# Antibody substitutions against Pmob_0702

An asparagine on a helix, flanked by lysines, a methionine and a tyrosine, marks this site on the UPF0102 protein Pmob_0702 from Petrotoga mobilis. Every structure here is a prediction, and every binding outcome is computed from those structures rather than measured.

Target: MNTKGKVYEDKAVSFFLNRDYRIIARNFSYRHGEIDIIALKNKILHLIEVKGGKETFGDPAFRVNSRKLKKIMKVGNYFIATHPKLEFDEIQIDVISVTNDGVINYYPAQRL

Starting antibody Fv: VH: QVQLVQSGAEVKKPGASVKVSCKASGYIFTDDFIHWVRQAPGQGLEWMGYINLANGITKYAQNFQDRVTMTRDTSISTAYMELSRLRSDDTAVYYCARIKPFVPDENEEEYWGQGTTVTVSS VL: DIVMSQSPSSLSASVGDRVTITCKSSQSSFKSRNSFLPFAWYQQKPGKSPKLLIYWTSDRASGVPDRFSGSGSGTDFTLTISSLQPEDFATYYCQQGLSGVTFGQGTKLEIK

Predicted starting complex, target first:
């Protein structure tokens, strides 16, 4: 990960830590897929995609397409299967954006 | 050609243990899961657990937790399921399988072994 | 462990009929807001291993006719056979695959 990508991800992690999320993993990969941040709060497992350096104006087109969502769910299921002691009730896929000047926008619960 | 080939039929008495093997051929699956599923005569499918072939992590179904042990030997591409303290209601066909919901690559297929009949009778 | 309640337990239908089989999960792993979940349908004929029909809720397995379709979200999932054929006589099982595996109790489909 280049220095800018790490800065964006670190800011995203800080955002979640400041809101009492527990960070379970970062940059978890399996085969040809990756999840940037896996976090847990209130028995909800969050599979988080981080987008950096870009601003989205007005239109909520800032979302993960259905192919990417399926890939994130597949890698997430592998993560869960290799961590059988992890306790949660629900799973969801989220997007967080971090602009170059550090503005955070959080888009929870992406739909397929 | 990918195959999961299981060990032969077993006849056991109550209280004994049985160990069924499942040998994979035609691919290497060290980062994959082998599941064990049984089916009693005239009954449905019952999941028993899985083992991850790379790291040996297991998850067992609750009603088998205290009697089942799953192991693997990656050098011979073989997974094992051992069920202890057998009862007559453990009579079933036991399958090993690679189940597709745990395989994220769409080009990899689901495979089932041919089944191993275990009969528990006095 | 999650319980999968499959309905009906048996049914009889004629060639050409539209058939729908349902499953309900008992809880929480499937409370996700996503409709793409690790949920599958199997066909089994006497003396044979189960055959995968549908996986990840709606993806058709290789070689499965397009008359078979799956759908669902949350805790409710369906298998539909749009035009029943004589070779569809079998028992059908639903399966969830998030954090372990659970099968439904089966639906025996008889052709009139």
């Amino acid at each position: 990960m280049n220095t800018k990508g790490k800065v964006y991800e670190d800011k995203a992690v800080s955002f979640f830590l400041n809101r009492d999320y527990r960070i379970i993993a970062r940059n978890f990969s399996y085969r040809h897929g990756e999840i940037d941040i896996i976090a847990l709060k209130n028995k909800i497992l969050h599979l988080i995609e981080v987008k950096g350096g870009k601003e989205t104006f007005g239109d909520p087109a800032f979302r993960v397409n259905s192919r990417k969502l399926k890939k994130i769910m597949k890698v997430g299921n592998y993560f869960i299967a290799t961590h059988p002691k992890l306790e949660f009730d629900e799973i969801q896929i989220d997007v967080i954006s971090v602009t170059n000047d550090g503005v955070i926008n959080y888009y929870p619960a992406q739909r397929l | 050609q990918v195959q999961l080939v299981q060990s032969g039929a077993e006849v056991k008495k109550p209280g004994a243990s049985v160990k069924v093997s499942c040998k994979a051929s035609g691919y290497i699956f060290t980062d994959d899961f082998i599941h064990w599923v049984r089916q009693a005569p005239g009954q449905g499918l019952e999941w028993m657990g899985y083992i991850n072939l790379a790291n040996g992590i297991t998850k067992y179904a609750q009603n088998f937790q205290d009697r089942v042990t799953m192991t693997r030997d990656t050098s011979i591409s073989t997974a094992y399921m051992e069920l202890s303290r057998l009862r007559s209601d453990d009579t079933a066909v036991y399958y090993c399988a690679r189940i597709k919901p745990f395989v994220p690559d769409e080009n990899e297929e689901e495979y089932w072994g041919q089944g191993t009949t275990v009969t528990v009778s006095s | 462990d999650i319980v999968m309640s499959q309905s009906p337990s048996s049914l009889s239908a004629s060639v050409g009929d539209r058939v729908t089989i349902t499953c309900k999960s008992s809880q929480s792993s499937f409370k996700s807001r996503n409709s793409f979940l690790p949920f599958a349908w199997y066909q089994q004929k006497p003396g044979k291993s189960p055959k995968l029909l549908i996986y990840w809720t709606s993806d058709r397995a290789s070689g499965v006719p397009d008359r078979f379709s799956g759908s669902g979200s949350g805790t409710d999932f369906t298998l539909t056979i749009s035009s029943l054929q004589p070779e569809d006589f079998a028992t059908y099982y639903c399966q969830q695959g998030l954090s372990g595996v659970t099968f439904g109790q089966g639906t025996k489909l008889e052709i009139k």

Numbering is sequential along each chain, and residues without a chain label belong to the target. Initially, both antibody chains hydrogen-bond to that asparagine, Asn77. Each variant is compared with the reference, the best design so far, and its substitutions are kept only where stated.

## Light-chain Ser28Leu

Problem: What does light-chain Ser28Leu do in CDR-L1?

Solution: Predicted binding is about the same. The serine only grazes Asp89 and Glu90, and leucine finds no lasting partner, suggesting that this acidic edge offers little to a hydrocarbon.

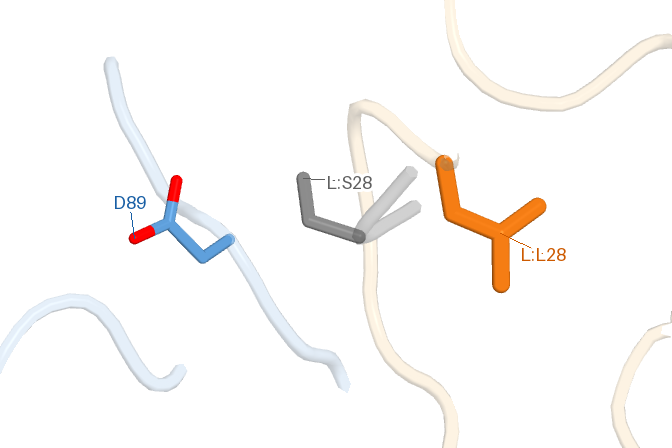
Light-chain Ser28Leu, with the old side chain gray, the new one orange and target Asp89 blue. Each close-up shows one of several predicted models, with close polar atoms joined by dashes; some don't hold up in repeat predictions, and the text doesn't count them.

## Light-chain Phe36Trp

Problem: How does a larger CDR-L1 ring, light-chain Phe36Trp, fare?

Solution: The modelled interaction gets slightly weaker. Either ring lies against Lys70, Met73, Lys74 and Leu112, so the added bulk reaches nothing new and may fit less comfortably.

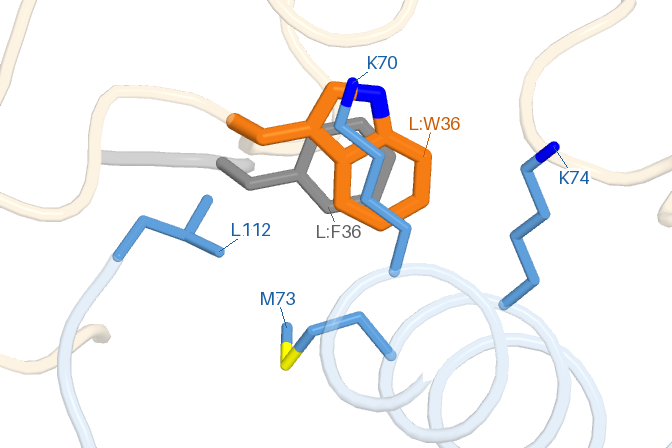
Light-chain Phe36Trp with target Lys70, Met73, Lys74 and Leu112.

## Heavy-chain Glu106Trp / light-chain Leu98Asn

Problem: What follows from heavy-chain Glu106Trp / light-chain Leu98Asn in the CDR3 loops?

Solution: The modelled interface deteriorates sharply. In the reference, the glutamate forms a salt bridge with Lys74 and the leucine covers Ile91. Losing either could matter, but the variant cannot be placed reliably, leaving its contacts unknown.

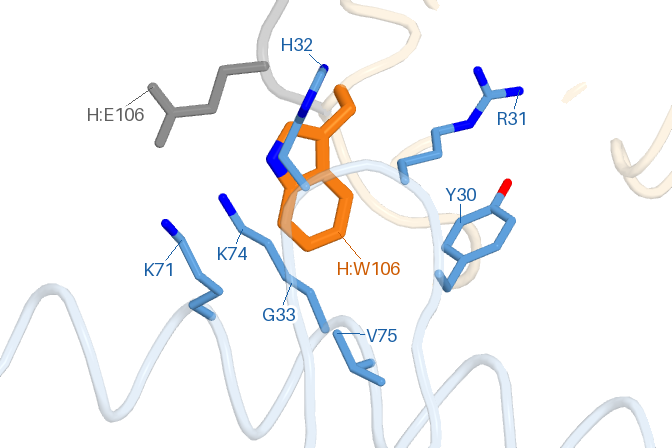
Heavy-chain Glu106Trp near target Tyr30, Arg31 and Lys74, with the old binder overlaid on the new pose.

## Light-chain Gly97Gln

Problem: What happens when light-chain Gly97Gln adds a side chain to CDR-L3?

Solution: The predicted effect is negative. The glycine's backbone hydrogen bond to Asn77 disappears, glutamine makes no stable contact, and the antibody shifts. This position may need glycine's small size or backbone freedom.

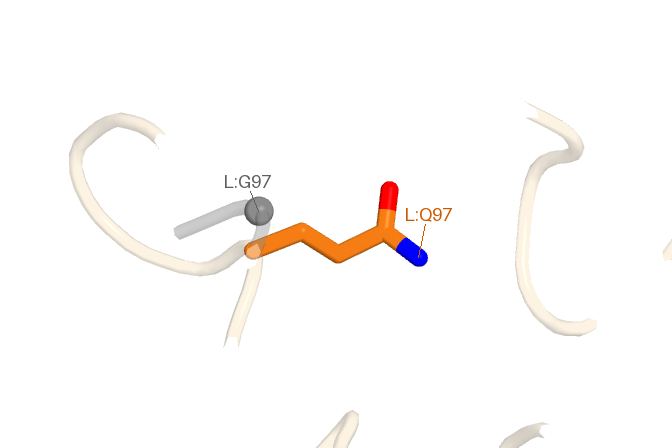
Light-chain Gly97Gln, with no target residue near enough to draw.

## Heavy-chain Ile57Val / light-chain Phe36Tyr

Problem: What comes of heavy-chain Ile57Val / light-chain Phe36Tyr?

Solution: The modelled interface improves, and this variant becomes the reference. In CDR-H2, valine retains isoleucine's contacts with Thr82 and Pro84. Tyrosine keeps most of phenylalanine's packing and adds a hydrogen bond to Lys74, while heavy-chain Asp32 gains a salt bridge with Arg31. Neither substitution can be credited alone.

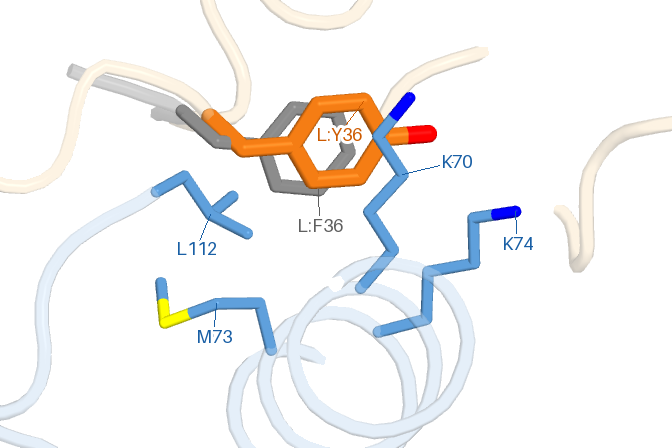
Light-chain Phe36Tyr with target Lys70, Met73, Lys74 and Leu112.

## Heavy-chain Pro101Asn

Problem: How does CDR-H3 respond to heavy-chain Pro101Asn?

Solution: The predicted effect is neutral. This position loses its backbone hydrogen bond to Asn77, but neighbouring heavy-chain Phe102 forms one instead, which may compensate.

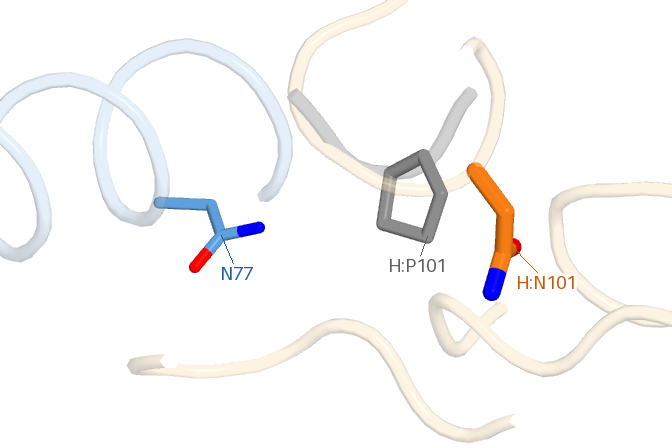
Heavy-chain Pro101Asn with target Asn77.

## Light-chain Pro38Thr

Problem: What does light-chain Pro38Thr do in CDR-L1?

Solution: It is predicted to weaken binding greatly. Proline rests against Asn77, whereas threonine only brushes Met73, Asn77 and Ile91 in a shifted pose. The rigid ring may hold the loop in shape.

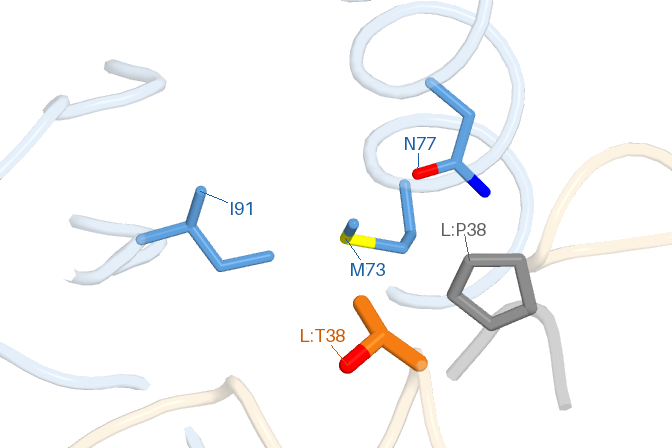
Light-chain Pro38Thr with target Met73, Asn77 and Ile91.

## Light-chain Lys31Asn

Problem: What if light-chain Lys31Asn removes a CDR-L1 charge?

Solution: Modelled binding hardly changes. Lysine lies against Glu90, while asparagine skims Ile91, Gln92 and Ala109. A new backbone hydrogen bond between light-chain Ser29 and Ile91 of the target may offset the loss.

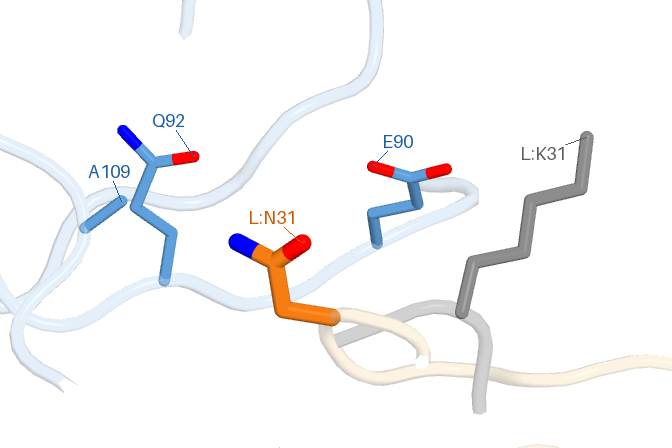
Light-chain Lys31Asn with target Glu90, Gln92 and Ala109.

## Heavy-chain Val57His

Problem: How does heavy-chain Val57His fare in CDR-H2?

Solution: The variant is far less likely to bind, by the model. Valine sits against Thr82 and Pro84, and histidine yields no trustworthy pose. Its polar ring may suit this patch poorly compared with valine or isoleucine.

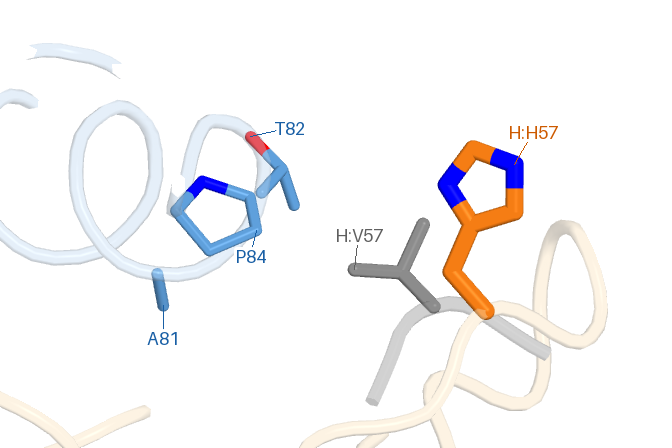
Heavy-chain Val57His with target Ala81, Thr82 and Pro84.

## Heavy-chain Val57Ile / light-chain Asn34Pro/Pro38Asn

Problem: What results from heavy-chain Val57Ile / light-chain Asn34Pro/Pro38Asn?

Solution: The modelled interaction gets weaker. Isoleucine keeps valine's partners, the new proline trades Leu112 for Met73, Ile91 and Gln92, and the new asparagine hydrogen-bonds to Asn77 in place of packing. Light-chain Tyr36 loses its packing against the target's Lys70, Lys74 and Leu112, a plausible cost that cannot be assigned to one substitution.

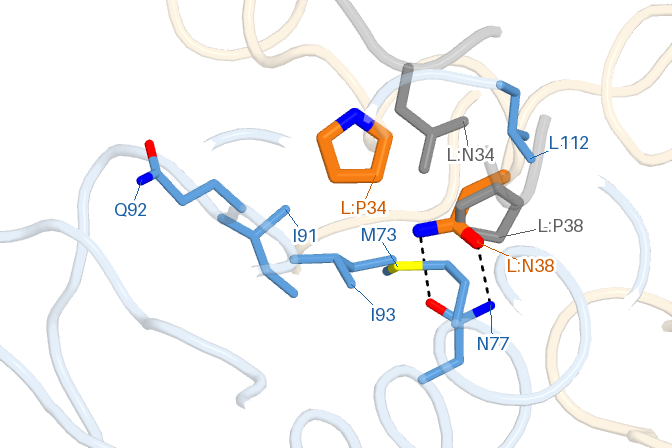
Light-chain Asn34Pro/Pro38Asn with target Met73, Asn77, Ile91, Gln92 and Leu112.

## Light-chain Ser28His

Problem: What is the effect of light-chain Ser28His?

Solution: Predicted binding stays level. Serine grazes Asp89, and histidine only skims Asp89 and Glu90. As with leucine, the position seems too peripheral to matter much.

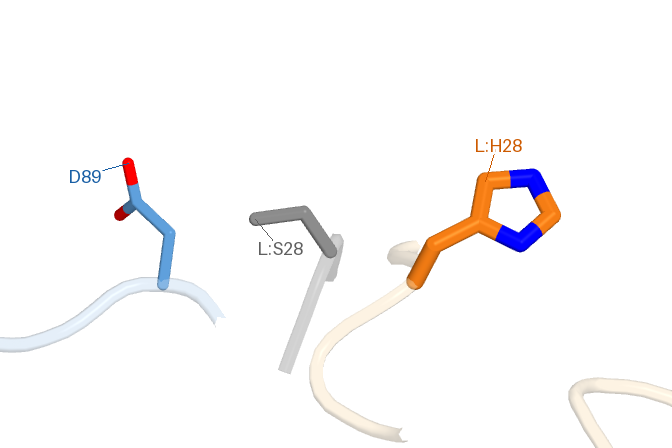
Light-chain Ser28His with target Asp89.

## Heavy-chain Phe29Gln

Problem: What happens in CDR-H1 with heavy-chain Phe29Gln?

Solution: The modelled interface holds steady. Both side chains lean on Arg31, so the ring appears dispensable. That arginine exchanges salt bridges with heavy-chain Asp31 and heavy-chain Asp32 for one with heavy-chain Asp105.

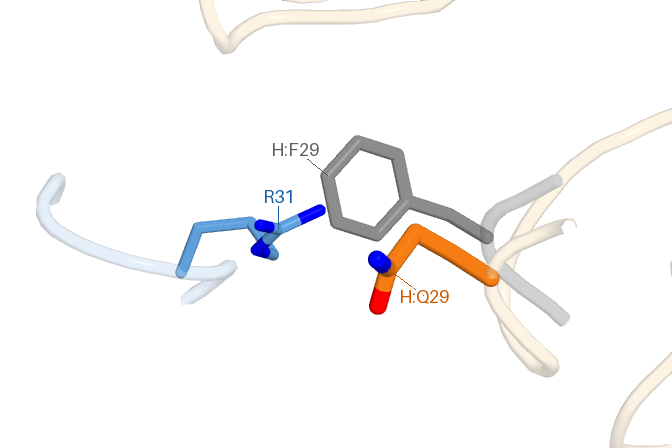
Heavy-chain Phe29Gln with target Arg31.

## Heavy-chain Pro101Val

Problem: How does heavy-chain Pro101Val fare?

Solution: It is predicted to strengthen binding and enters the reference. The backbone hydrogen bond to Asn77 survives, heavy-chain Pro104 gains packing against target Val75 and Tyr78, and heavy-chain Glu106 pairs with Lys74. Since asparagine here is neutral, removing proline seems insufficient; branched valine may help CDR-H3 settle onto the helix.

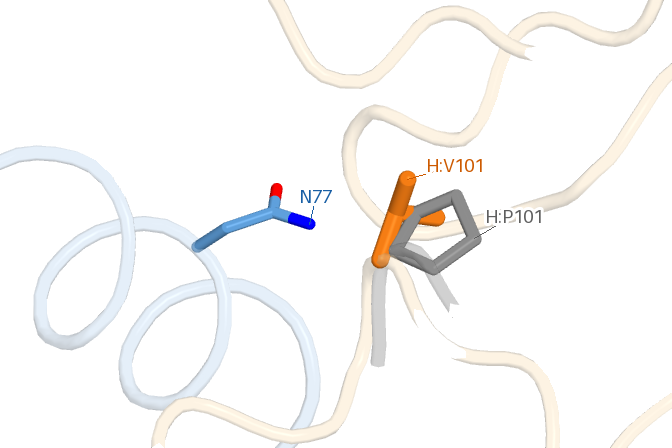
Heavy-chain Pro101Val with target Asn77.

## Heavy-chain Thr30Tyr / light-chain Trp56Tyr/Ser99Ile

Problem: What follows from heavy-chain Thr30Tyr / light-chain Trp56Tyr/Ser99Ile?

Solution: The predicted effect is positive, and all three join the reference. Heavy-chain position 30 has no lasting contact before or after. The CDR-L2 tyrosine keeps tryptophan's packing against Met73 and Lys74 but leaves Asn77. In CDR-L3, isoleucine reaches Phe88 where serine has no stable partner. That hydrophobic contact could explain the gain, though no variant isolates it.

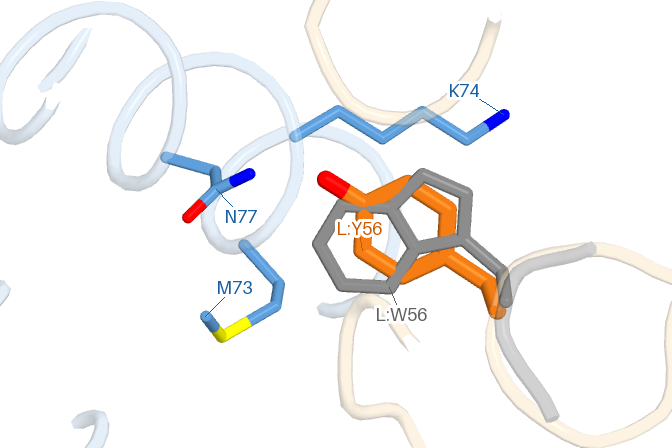
Light-chain Trp56Tyr with target Met73, Lys74 and Asn77.

## Light-chain Ser32Asn

Problem: What does light-chain Ser32Asn do in CDR-L1?

Solution: Expected binding is essentially unchanged. Serine brushes Ile91, and asparagine hydrogen-bonds to its backbone. Light-chain Ser35, however, loses its bond to the Leu112 backbone, perhaps cancelling the gain.

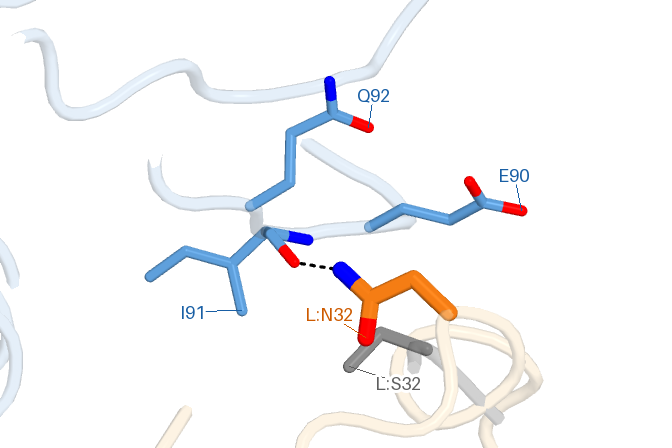
Light-chain Ser32Asn with target Glu90, Ile91 and Gln92.

## Light-chain Pro38Asn

Problem: How does light-chain Pro38Asn fare alone?

Solution: The modelled interface deteriorates severely. A hydrogen bond replaces proline's packing against Asn77, the pose moves, and heavy-chain hydrogen bonds to Tyr78 vanish. As with threonine, heavy-chain Arg98 approaches the like-charged Arg31. Proline's shape apparently matters more than a polar partner for Asn77.

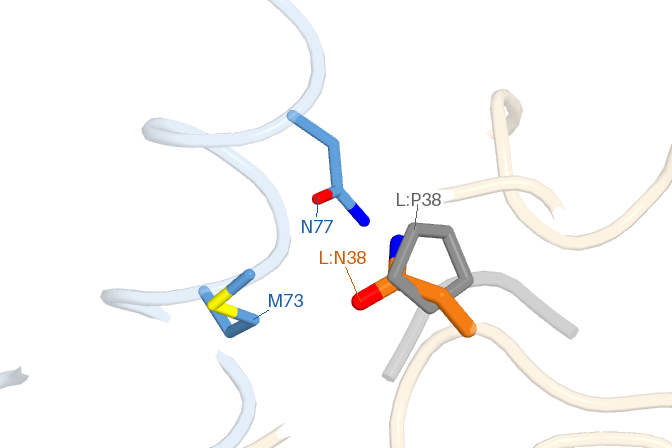
Light-chain Pro38Asn with target Met73 and Asn77.

## Light-chain Asp59Glu/Leu98Ile

Problem: What comes of light-chain Asp59Glu/Leu98Ile?

Solution: The variant is about as likely to bind, by the model. The longer CDR-L2 acid turns a glancing contact with Lys70 into a salt bridge, and isoleucine keeps leucine's partners, Phe88 and Ile91. The bridge may add little because water competes for surface charges.

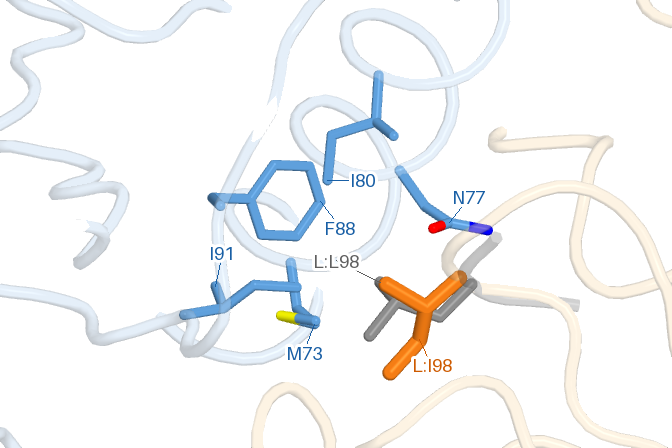
Light-chain Leu98Ile with target Ile80, Phe88 and Ile91.

## Heavy-chain Tyr50Met

Problem: What happens in CDR-H2 with heavy-chain Tyr50Met?

Solution: Little changes in predicted binding. Methionine still covers Ala81 but lacks tyrosine's hydrogen bond to its backbone. Either that bond is minor, or new CDR-L1 backbone bonds to Asp89 and Glu90 may compensate.

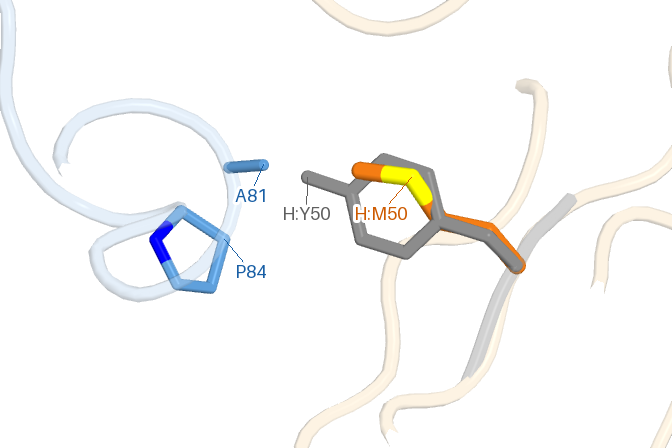
Heavy-chain Tyr50Met with target Ala81 and Pro84.

## Heavy-chain Asn52Tyr/Pro104Leu / light-chain Tyr56Trp

Problem: What results from heavy-chain Asn52Tyr/Pro104Leu / light-chain Tyr56Trp?

Solution: The predicted effect is neutral. The CDR-H2 tyrosine preserves asparagine's hydrogen bond to Tyr78 and adds packing there and at Thr82. Leucine matches proline's contacts with target Tyr30, Lys74, Val75 and Tyr78, and tryptophan regains Asn77. Losses elsewhere, including heavy-chain Val57 leaving Thr82, may balance these additions.

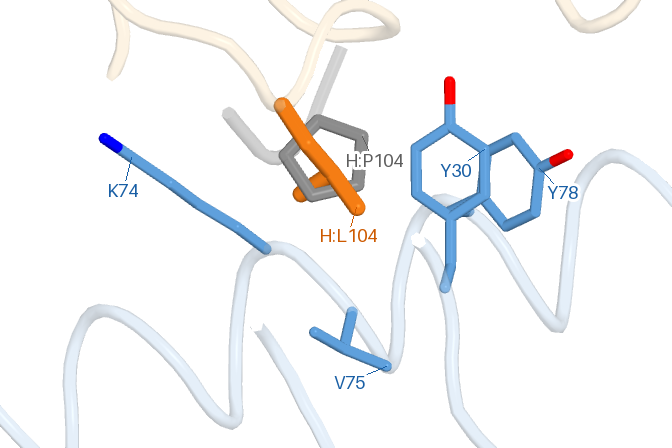
Heavy-chain Pro104Leu with target Tyr30, Lys74, Val75 and Tyr78.

## The substitutions carried forward

The best design carries heavy-chain Thr30Tyr/Ile57Val/Pro101Val and light-chain Phe36Tyr/Trp56Tyr/Ser99Ile. Its interface is confidently modelled, and it is predicted to bind far better than the start.

Final design: VH: QVQLVQSGAEVKKPGASVKVSCKASGYIFYDDFIHWVRQAPGQGLEWMGYINLANGVTKYAQNFQDRVTMTRDTSISTAYMELSRLRSDDTAVYYCARIKVFVPDENEEEYWGQGTTVTVSS VL: DIVMSQSPSSLSASVGDRVTITCKSSQSSFKSRNSYLPFAWYQQKPGKSPKLLIYYTSDRASGVPDRFSGSGSGTDFTLTISSLQPEDFATYYCQQGLIGVTFGQGTKLEIK

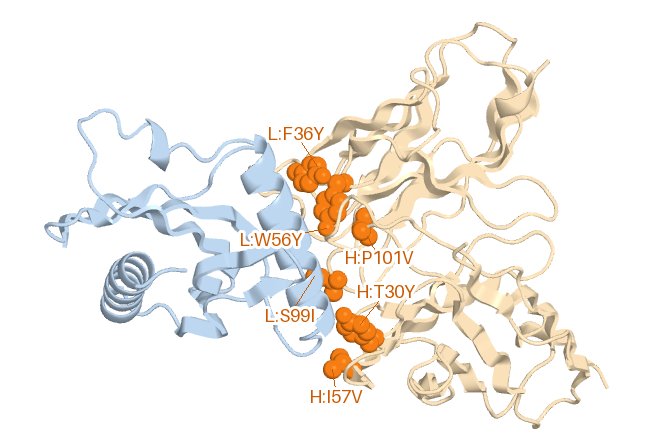
The final complex, with the target pale blue, the antibody pale orange and substituted side chains as orange spheres.

## What the target wants

The predictions favor surrounding Asn77 with backbone hydrogen bonds from heavy-chain Val101 and light-chain Gly97, and with the ring of light-chain Pro38. They favor aromatics at light-chain positions 36 and 56 over Met73 and Lys74, and branched hydrophobic side chains at light-chain 98 and 99 against the Phe88 and Ile91 patch. Heavy-chain Phe33 and nonpolar residues at heavy-chain 57 and 104 cover the stretch from Lys74 to Pro84, while a heavy-chain acid pairs with Arg31.

Light-chain positions 28, 31 and 32 tolerate the substitutions tried, and an added hydrogen bond or salt bridge does not reliably improve predicted binding. The models argue against replacing light-chain Pro38 or light-chain Gly97, against histidine at heavy-chain 57, against combining heavy-chain Glu106Trp with light-chain Leu98Asn and, mildly, against tryptophan at light-chain 36.